# Fitting an antibody to Immunity protein 51

A glutamate projects from a loop of Immunity protein 51, part of a polymorphic toxin system in Actinomycetes. The starting antibody Fv surrounds it with aromatic, basic and aliphatic heavy-chain side chains, while the light chain covers a neighbouring hydrophobic sheet.

Target: MTDPSYKVGGVTDRSTYAPFVFFEYDHRPGTYCLMLSDDCMADTAPVFKECDREGDGGGWNGVARSSLESRSPDLAPLITLESEPNMFVALSEDPFALQTLARYLQEAFQTPPILRALINTASPAWFA

Starting antibody: VH: QVQLVQSGAEVKKPGASVKVSCKASGYTFTKYYIHWVRQAPGQGLEWMGRIKPSDGLTKYAPRLQDRVTMTRDTSTSTVYMELSSLRSEDTAVYYCARLDSTSKESYWGQGTTVTVSS VL: DVVMTQSPLSLPVTLGQPASISCKSSQSLGDPNLGNFLHWFQQRPGQSPRRLIYKTSKRDSGVPDRFSGSGSGTDFTLKISRVEAEDVGVYYCMQSSPVESTFGQGTRLEIK

Predicted complex (target, then binder):
């Protein structure tokens, strides 16, 4: 079965923002999701631990809030964080807001100094 | 161990409101969604909505969103479900539940019977 | 809204025989690993519900291995390999995502 990578509008993008997955819900057109599953979180768990945080869905909530508040605060109201401990989830009806967040989070995922800075400057309340 | 303990049974008249509480213990309250599910006599389960205790973010079933409000008090680890403009059709057992897959177990309150009668 | 339709609604079964319950969604739930999941619940007479299966096929803790789940897209199945007396009750499928959840109408399993 062929996955339609690189498309928006009812399809799943597993590649552009890897390891984050960007997709539109089939059952709710116009609602978009940016997701990271717990199996991918293992790669960054040590960086969170260095900062006395858990690298779970709540951990990535904190990083998402930190990156939005510092780089694109006008986008924060457009994005809702719906994470569980085993899954980071960000929702928006504005796909470009989520794609912007996706780029920020991918950069942090790939770059430990950036991830550490985002964790350390975030409000503690954002990690719940 | 995880517990969800609900407030007691309520009898209400049509047009009134009811507020059911669900006190959580045995886990980090702010980490997990709490769902509300009701069941009218002889009927199936109906999902009403859920709340994220850390920030109070809610999603409600579209059929109920005009009448339901879910809130929480993090200092008491308690969530609340309030249903307004009650009708006889709202007579049901109301459950709070934690339904995440992290613990590989679901946790349910004991249920709160709400009876709406004239 | 995603409508979950179960069949059969009533399922009489002889003890020791297999049982199968179907759940169909009105819209595709998409990739079973992405954000819109299918779960199965059991409600015994007079009790609160309990989850049996989460994310299509994963058993909750303490659920016997005679229960199994499968499916994808719009078609999902709960199977009981050998029905026991304690399995009497109503079974519900539920789809869940961060934006909404809905239950099927239920399948009443009874011993004939």
């Amino acid at each position: 079965m062929t996955d339609p990578s690189y498309k928006v509008g009812g399809v799943t993008d597993r590649s552009t923002y890897a390891p984050f997955v960007f997709f539109e819900y089939d059952h709710r057109p116009g609602t978009y999701c940016l997701m990271l599953s717990d199996d991918c979180m293992a790669d960054t768990a040590p960086v969170f631990k260095e900062c006395d945080r858990e690298g779970d869905g709540g951990g990535w909530n904190g990083v998402a809030r930190s990156s939005l508040e510092s780089r694109s605060p006008d986008l924060a109201p457009l994005i809702t964080l719906e994470s569980e401990p085993n899954m980071f989830v960000a929702l928006s009806e504005d796909p470009f807001a989520l794609q912007t967040l996706a780029r920020y989070l991918q950069e942090a995922f790939q770059t430990p100094p950036i991830l550490r800075a985002l964790i350390n400057t975030a409000s503690p309340a954002w990690f719940a | 161990q995880v517990q969800l303990v609900q407030s007691g049974a309520e009898v209400k008249k049509p047009g009134a409101s009811v507020k059911v509480s669900c006190k959580a213990s045995g886990y980090t309250f702010t980490k997990y969604y709490i769902h509300w599910v009701r069941q009218a006599p002889g009927q199936g389960l109906e999902w009403m909505g859920r709340i994220k205790p850390s920030d109070g973010l809610t999603k409600y079933a579209p059929r109920l969103q005009d009448r339901v409000t879910m809130t929480r008090d993090t200092s008491t680890s308690t969530v609340y479900m309030e249903l307004s403009s009650l009708r006889s059709e709202d007579t049901a057992v109301y459950y709070c539940a934690r339904l995440d897959s992290t613990s590989k177990e679901s946790y349910w309150g004991q249920g709160t019977t709400v009876t709406v009668s004239s | 809204d995603v409508v979950m339709t179960q069949s059969p609604l009533s399922l009489p079964v002889t003890l020791g025989q297999p049982a199968s319950i179907s759940c169909k969604s009105s819209q595709s739930l998409g990739d079973p690993n992405l954000g819109n999941f299918l779960h199965w619940f059991q409600q015994r007479p007079g009790q609160s519900p309990r989850r049996l299966i989460y994310k299509t096929s994963k058993r909750d803790s303490g659920v016997p291995d005679r229960f199994s789940g499968s499916g994808s897209g719009t078609d999902f199945t709960l199977k009981i390999s050998r029905v026991e007396a304690e399995d009497v009750g109503v079974y519900y499928c539920m789809q869940s995502s961060p934006v909404e959840s809905t239950f099927g109408q239920g399948t009443r399993l009874e011993i004939k």

All structures and outcomes here come from a predictive model rather than measurement, and real binding may differ. Numbering runs sequentially along each chain, and residues called heavy-chain or light-chain belong to the antibody. Each round mutates the incumbent, the best design so far, and is compared with it.

## The light-chain loops and the sheet

Round 1 combines heavy-chain T102S with light-chain N36T. The pair scores far above the starting design and becomes the incumbent. In CDR-L1, Thr36 keeps the hydrogen bond that asparagine makes to target His27 and also packs against that residue, as its hydroxyl and methyl groups allow. In CDR-H3, Ser102 settles against target Asn86, which threonine only grazes. Light-chain Pro98 also gains contact with target Tyr25. A closer fit probably explains the gain, though neither mutation can be credited alone.

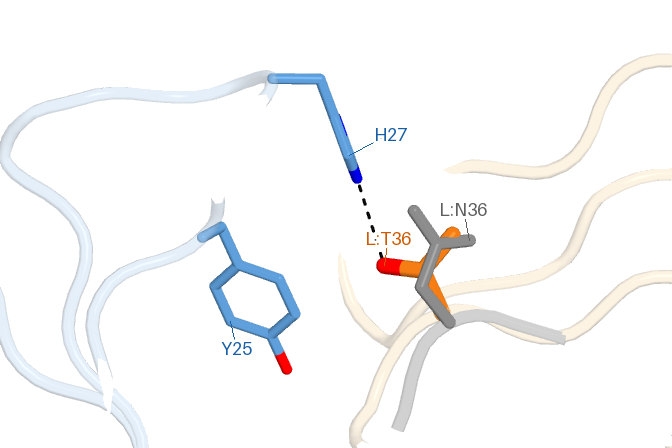
Light-chain N36T beside target Tyr25 and His27, with the old side chain gray, the new one orange and the target blue. Throughout, dashed lines are the polar contacts of just the one model drawn; the discussion ignores those that don't recur across predictions.

Round 2 tries heavy-chain K31R and light-chain L34D. Predicted binding is far weaker, and both are discarded. Light-chain Leu34 lies on target Val21, Phe23 and Met35, whereas aspartate leaves this hydrophobic patch for target Thr12 and a salt bridge with Arg14. Heavy-chain Arg31 keeps lysine's bridge to target Asp56 but loses the one to Glu54. The new charge pair apparently cannot repay these losses.

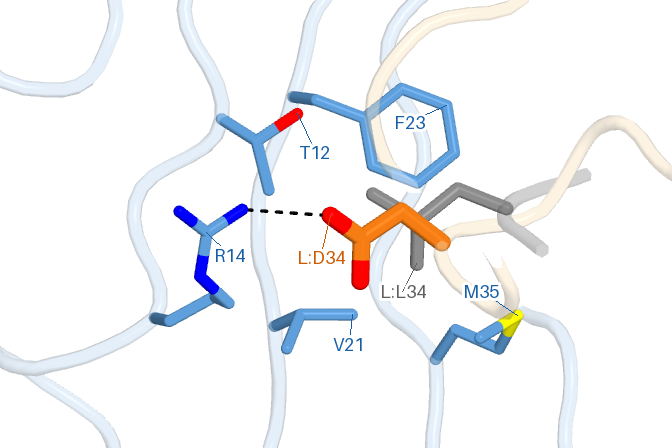
Light-chain L34D with target Thr12, Arg14, Val21, Phe23 and Met35.

Round 3 changes CDR-L3 through light-chain V99L and E100S. This design scores above the incumbent and replaces it. Valine contacts target Arg28, and the longer leucine reaches Tyr25 as well. Neither glutamate nor serine at light-chain position 100 has a lasting partner. The added packing plausibly outweighs hydrogen bonds lost elsewhere, including that between light-chain Thr36 and target His27, although removing a negative charge near an acidic target could also help.

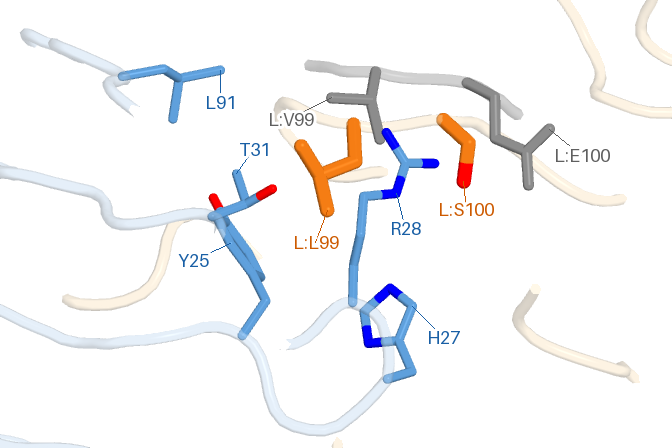
Light-chain V99L and E100S with target Tyr25, His27 and Arg28.

In round 4, light-chain N33E and T56V leave predicted binding about the same, so the incumbent stays. Glu33 retains contact with target Val21 but exchanges asparagine's hydrogen bond to Ser37 for a salt bridge with Arg14, perhaps an even trade. Position 56, in CDR-L2, has no stable contact before or after.

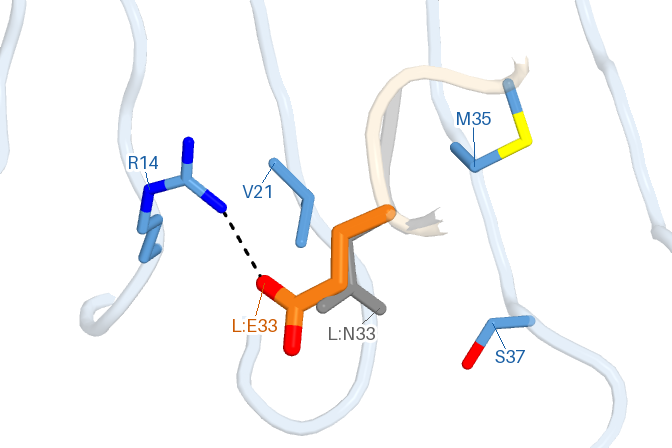
Light-chain N33E with target Arg14, Val21 and Ser37.

Round 5 pairs heavy-chain Y32D with light-chain L34Y. By the model, the result is far less likely to bind, and it is dropped. Light-chain Tyr34 spans target Val21, Phe23 and Met35, where the incumbent's leucine rests only on Phe23. Heavy-chain Asp32, however, all but loses tyrosine's contact with target Pro85. Aromatic rings pack well on proline, so this loss is a likely cause, though the larger light-chain residue may contribute.

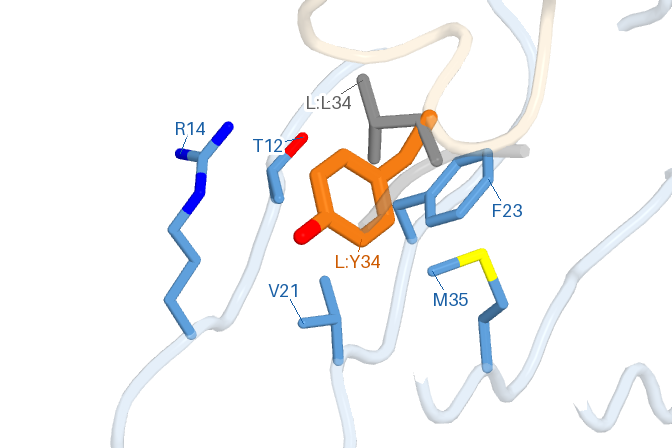
Light-chain L34Y with target Val21, Phe23 and Met35.

## Around the Glu82 loop

Round 6 introduces heavy-chain D100K and light-chain F37T. The design scores far below the incumbent and is set aside. Beforehand, heavy-chain Asp100 just brushes target Glu84, and light-chain Phe37 lies against target Met87. Lysine might seem a natural partner for Glu84, but the model cannot place the mutant reliably. Loss of the aromatic contact with methionine is therefore only a possible explanation.

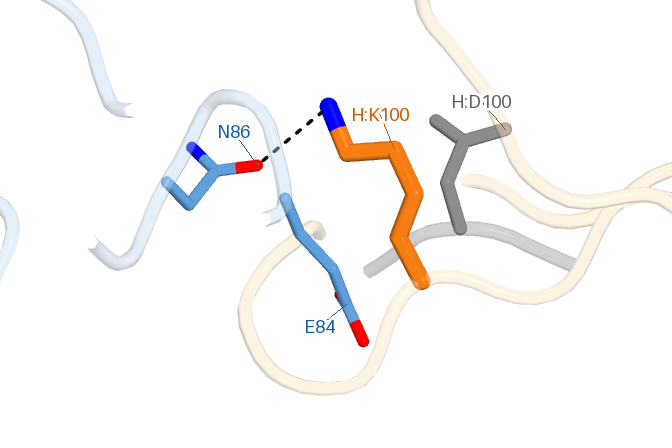
Heavy-chain D100K with target Glu84 and Asn86.

Round 7, heavy-chain Y33F with S102T, scores about level with the incumbent and is not adopted. Phe33 lacks the hydroxyl that bonds to the backbone of target Glu82, but it packs against that residue while keeping contact with Glu84. Thr102 touches target Pro85 as well as Asn86. These small changes may each be neutral, or they may cancel.

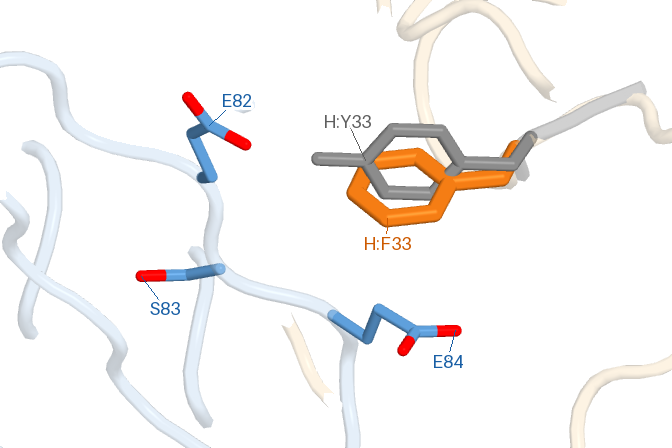
Heavy-chain Y33F with target Glu82, Ser83 and Glu84.

Round 8 makes heavy-chain R50Y and light-chain K55Y. Predicted binding is much weaker, and neither is kept. Heavy-chain Arg50 forms a salt bridge with target Glu82, as light-chain Lys55 does with target Asp38. The tyrosines offer hydrogen bonds instead, to Glu82 and Asn86 respectively, and the antibody shifts on the target. Neutral donors seem a poor substitute for positive charge on this acidic surface.

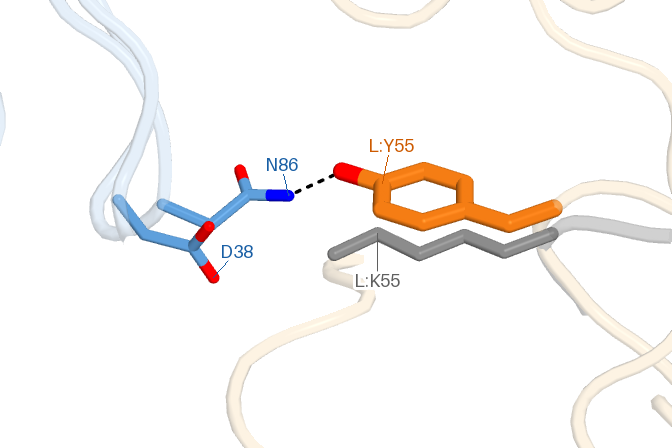
Light-chain K55Y with target Asp38 and Asn86.

With heavy-chain S54R and S102F, round 9 scores below the incumbent, which stands. Arg54 lies against target Ala128, which serine scarcely reaches, and Phe102 adds target Pro85 to the existing Asn86 contact. Meanwhile, heavy-chain Lys31 loses its salt bridge to target Glu54. The extra bulk may buy local contact at the expense of the surrounding fit.

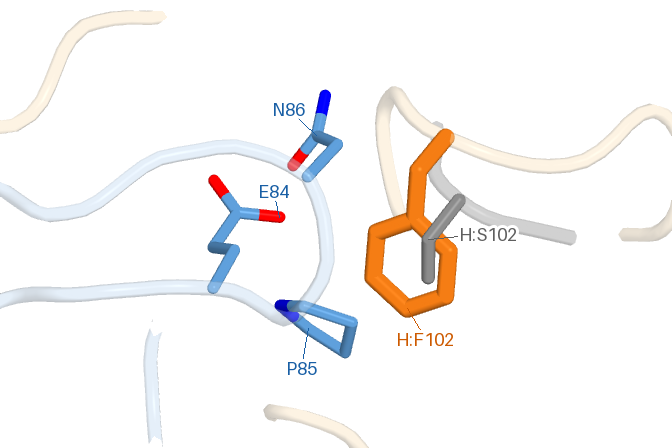
Heavy-chain S102F with target Glu84, Pro85 and Asn86.

Round 10 tests light-chain G35I and K55Y. The model finds this design far less likely to bind, so it is discarded. No dependable arrangement of the complex emerges. In the incumbent, light-chain Gly35 skims target Met35 and Met87, and isoleucine might crowd that space or strain the loop. Tyrosine also removes the charge that pairs with target Asp38. K55Y is now common to two large losses, though never tested alone.

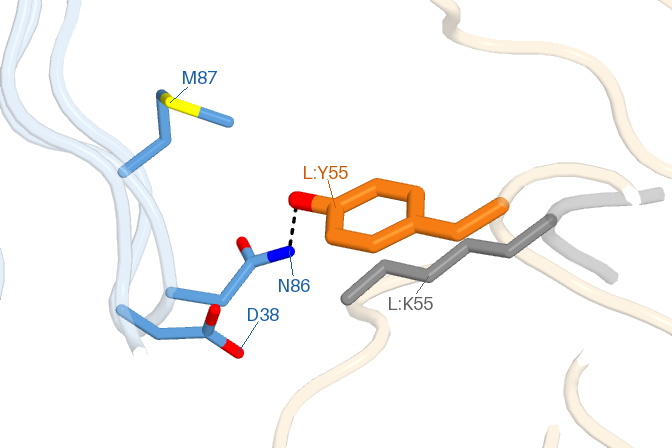
Light-chain K55Y with target Asp38, Asn86 and Met87.

Round 11 joins heavy-chain Y33F to heavy-chain S106D. Predicted binding is stronger, and both enter the incumbent. Phe33 again trades its hydrogen bond for packing against target Glu82. CDR-H2 also engages more fully: Lys52 and Ser54 bond to the backbones of target Leu81 and Ala128, and Leu57 meets target Thr80. Heavy-chain position 106 has no persistent target contact in either form. Comparison with round 7 suggests that Asp106 helps indirectly, that Ser102 is preferable to threonine, or both.

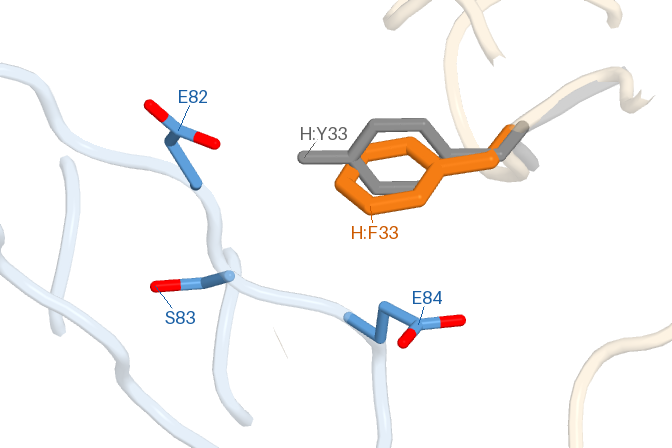
Heavy-chain Y33F beside target Glu82, Ser83 and Glu84.

Round 12 applies heavy-chain F33Y and light-chain D31A. It scores far below the incumbent and is dropped. Tyrosine bonds to the backbones of target Glu82 and Ser83, but the newly gained CDR-H2 contacts disappear. Light-chain Ala31 cannot maintain aspartate's salt bridge with target Arg14. Either loss could matter.

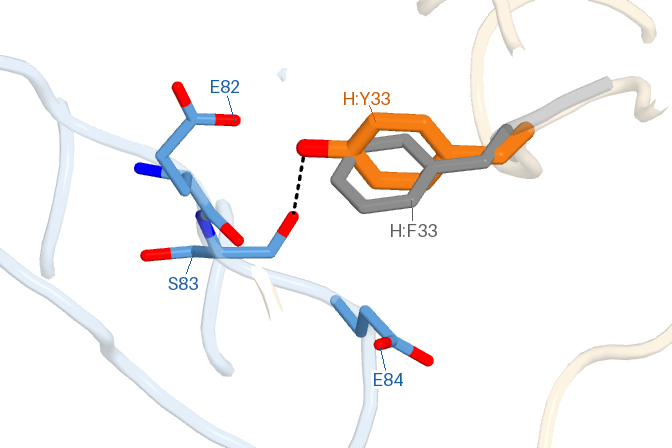
Heavy-chain F33Y with target Glu82, Ser83 and Glu84.

Round 13 couples heavy-chain F33Y with light-chain P32D. Predicted binding is weaker, leaving the incumbent in place. Tyrosine regains its bond to the target's Glu82 backbone, while the CDR-H2 bonds to Leu81 and Ala128 vanish again. Light-chain Asp32 only grazes target Thr12, and the proline it replaces has no regular partner. Together, rounds 12 and 13 suggest that phenylalanine supports the CDR-H2 fit in this background, and that D31A costs more than P32D.

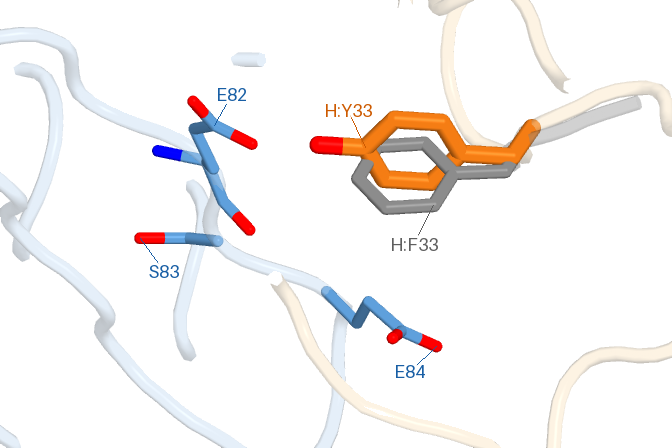
Heavy-chain F33Y beside target Glu82, Ser83 and Glu84.

## CDR-H1 and Pro85

Round 14 brings in heavy-chain T30Y and Y32W. The design is less likely to bind, by the model, and is not kept. Tyr30 makes fuller contact with target Ala128 than threonine does, and Trp32 stays on target Pro85. However, heavy-chain Ser101 exchanges its hydrogen bond to target Asn86 for one to Glu84, and heavy-chain Asp100 comes close to that like-charged glutamate. The larger rings may disturb the neighbouring CDR-H3.

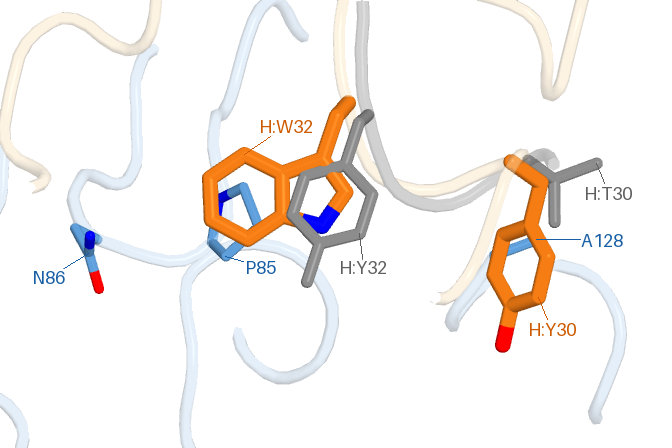
Heavy-chain Y32W and T30Y with target Pro85, Asn86 and Ala128.

In round 15, heavy-chain Y32V and D55L score far below the incumbent and are discarded. Valine still touches target Pro85, and position 55 has no steady contact in either form. Heavy-chain Lys31 leaves Pro85, and the CDR-H2 bonds to target Leu81 and Ala128 are lost, although other polar contacts appear. Valine may cover proline less well than tyrosine does, but the contacts do not fully explain so large a drop.

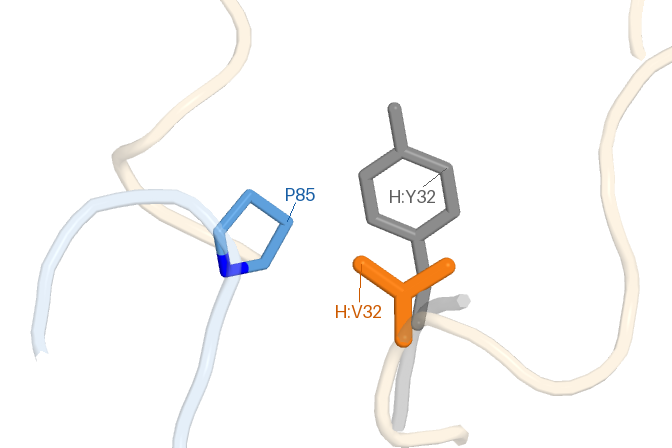
Heavy-chain Y32V with target Pro85.

## The whole interface

The best design is that of round 11, which scores far above the start and has a confidently modelled interface. It carries heavy-chain Y33F, T102S and S106D, with light-chain N36T, V99L and E100S.

Final antibody: VH: QVQLVQSGAEVKKPGASVKVSCKASGYTFTKYFIHWVRQAPGQGLEWMGRIKPSDGLTKYAPRLQDRVTMTRDTSTSTVYMELSSLRSEDTAVYYCARLDSSSKEDYWGQGTTVTVSS VL: DVVMTQSPLSLPVTLGQPASISCKSSQSLGDPNLGTFLHWFQQRPGQSPRRLIYKTSKRDSGVPDRFSGSGSGTDFTLKISRVEAEDVGVYYCMQSSPLSSTFGQGTRLEIK

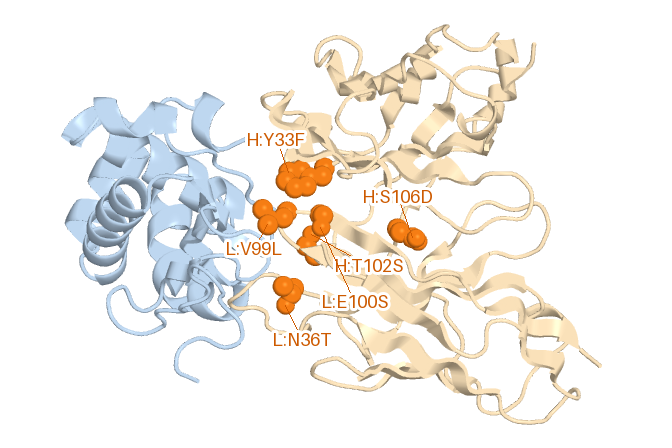
The final complex, with the target pale blue, the antibody pale orange and side chains that differ from the start as orange spheres.

Because the mutations come in pairs, preferences at single positions remain inferences. On the heavy chain, the predictions favor positive charge facing target Glu82, supplied by Arg50 and Lys59, with Phe33 packed alongside and CDR-H2 bonding to the target backbone. They also favor Tyr32 on target Pro85, Lys31 opposite target Glu54, and small polar residues at positions 101 and 102 beside target Asn86.

On the light chain, they favor hydrophobic Leu34, Phe37 and Leu99 against target Phe23, Met87 and Tyr25 respectively, along with Asp31 opposite target Arg14 and retention of Gly35, Thr36 and Lys55. They disfavor putting charge on the hydrophobic patch, neutralizing salt-bridge partners, and adding bulk around target Pro85 and Ala128, where extra contact comes with weaker predicted binding.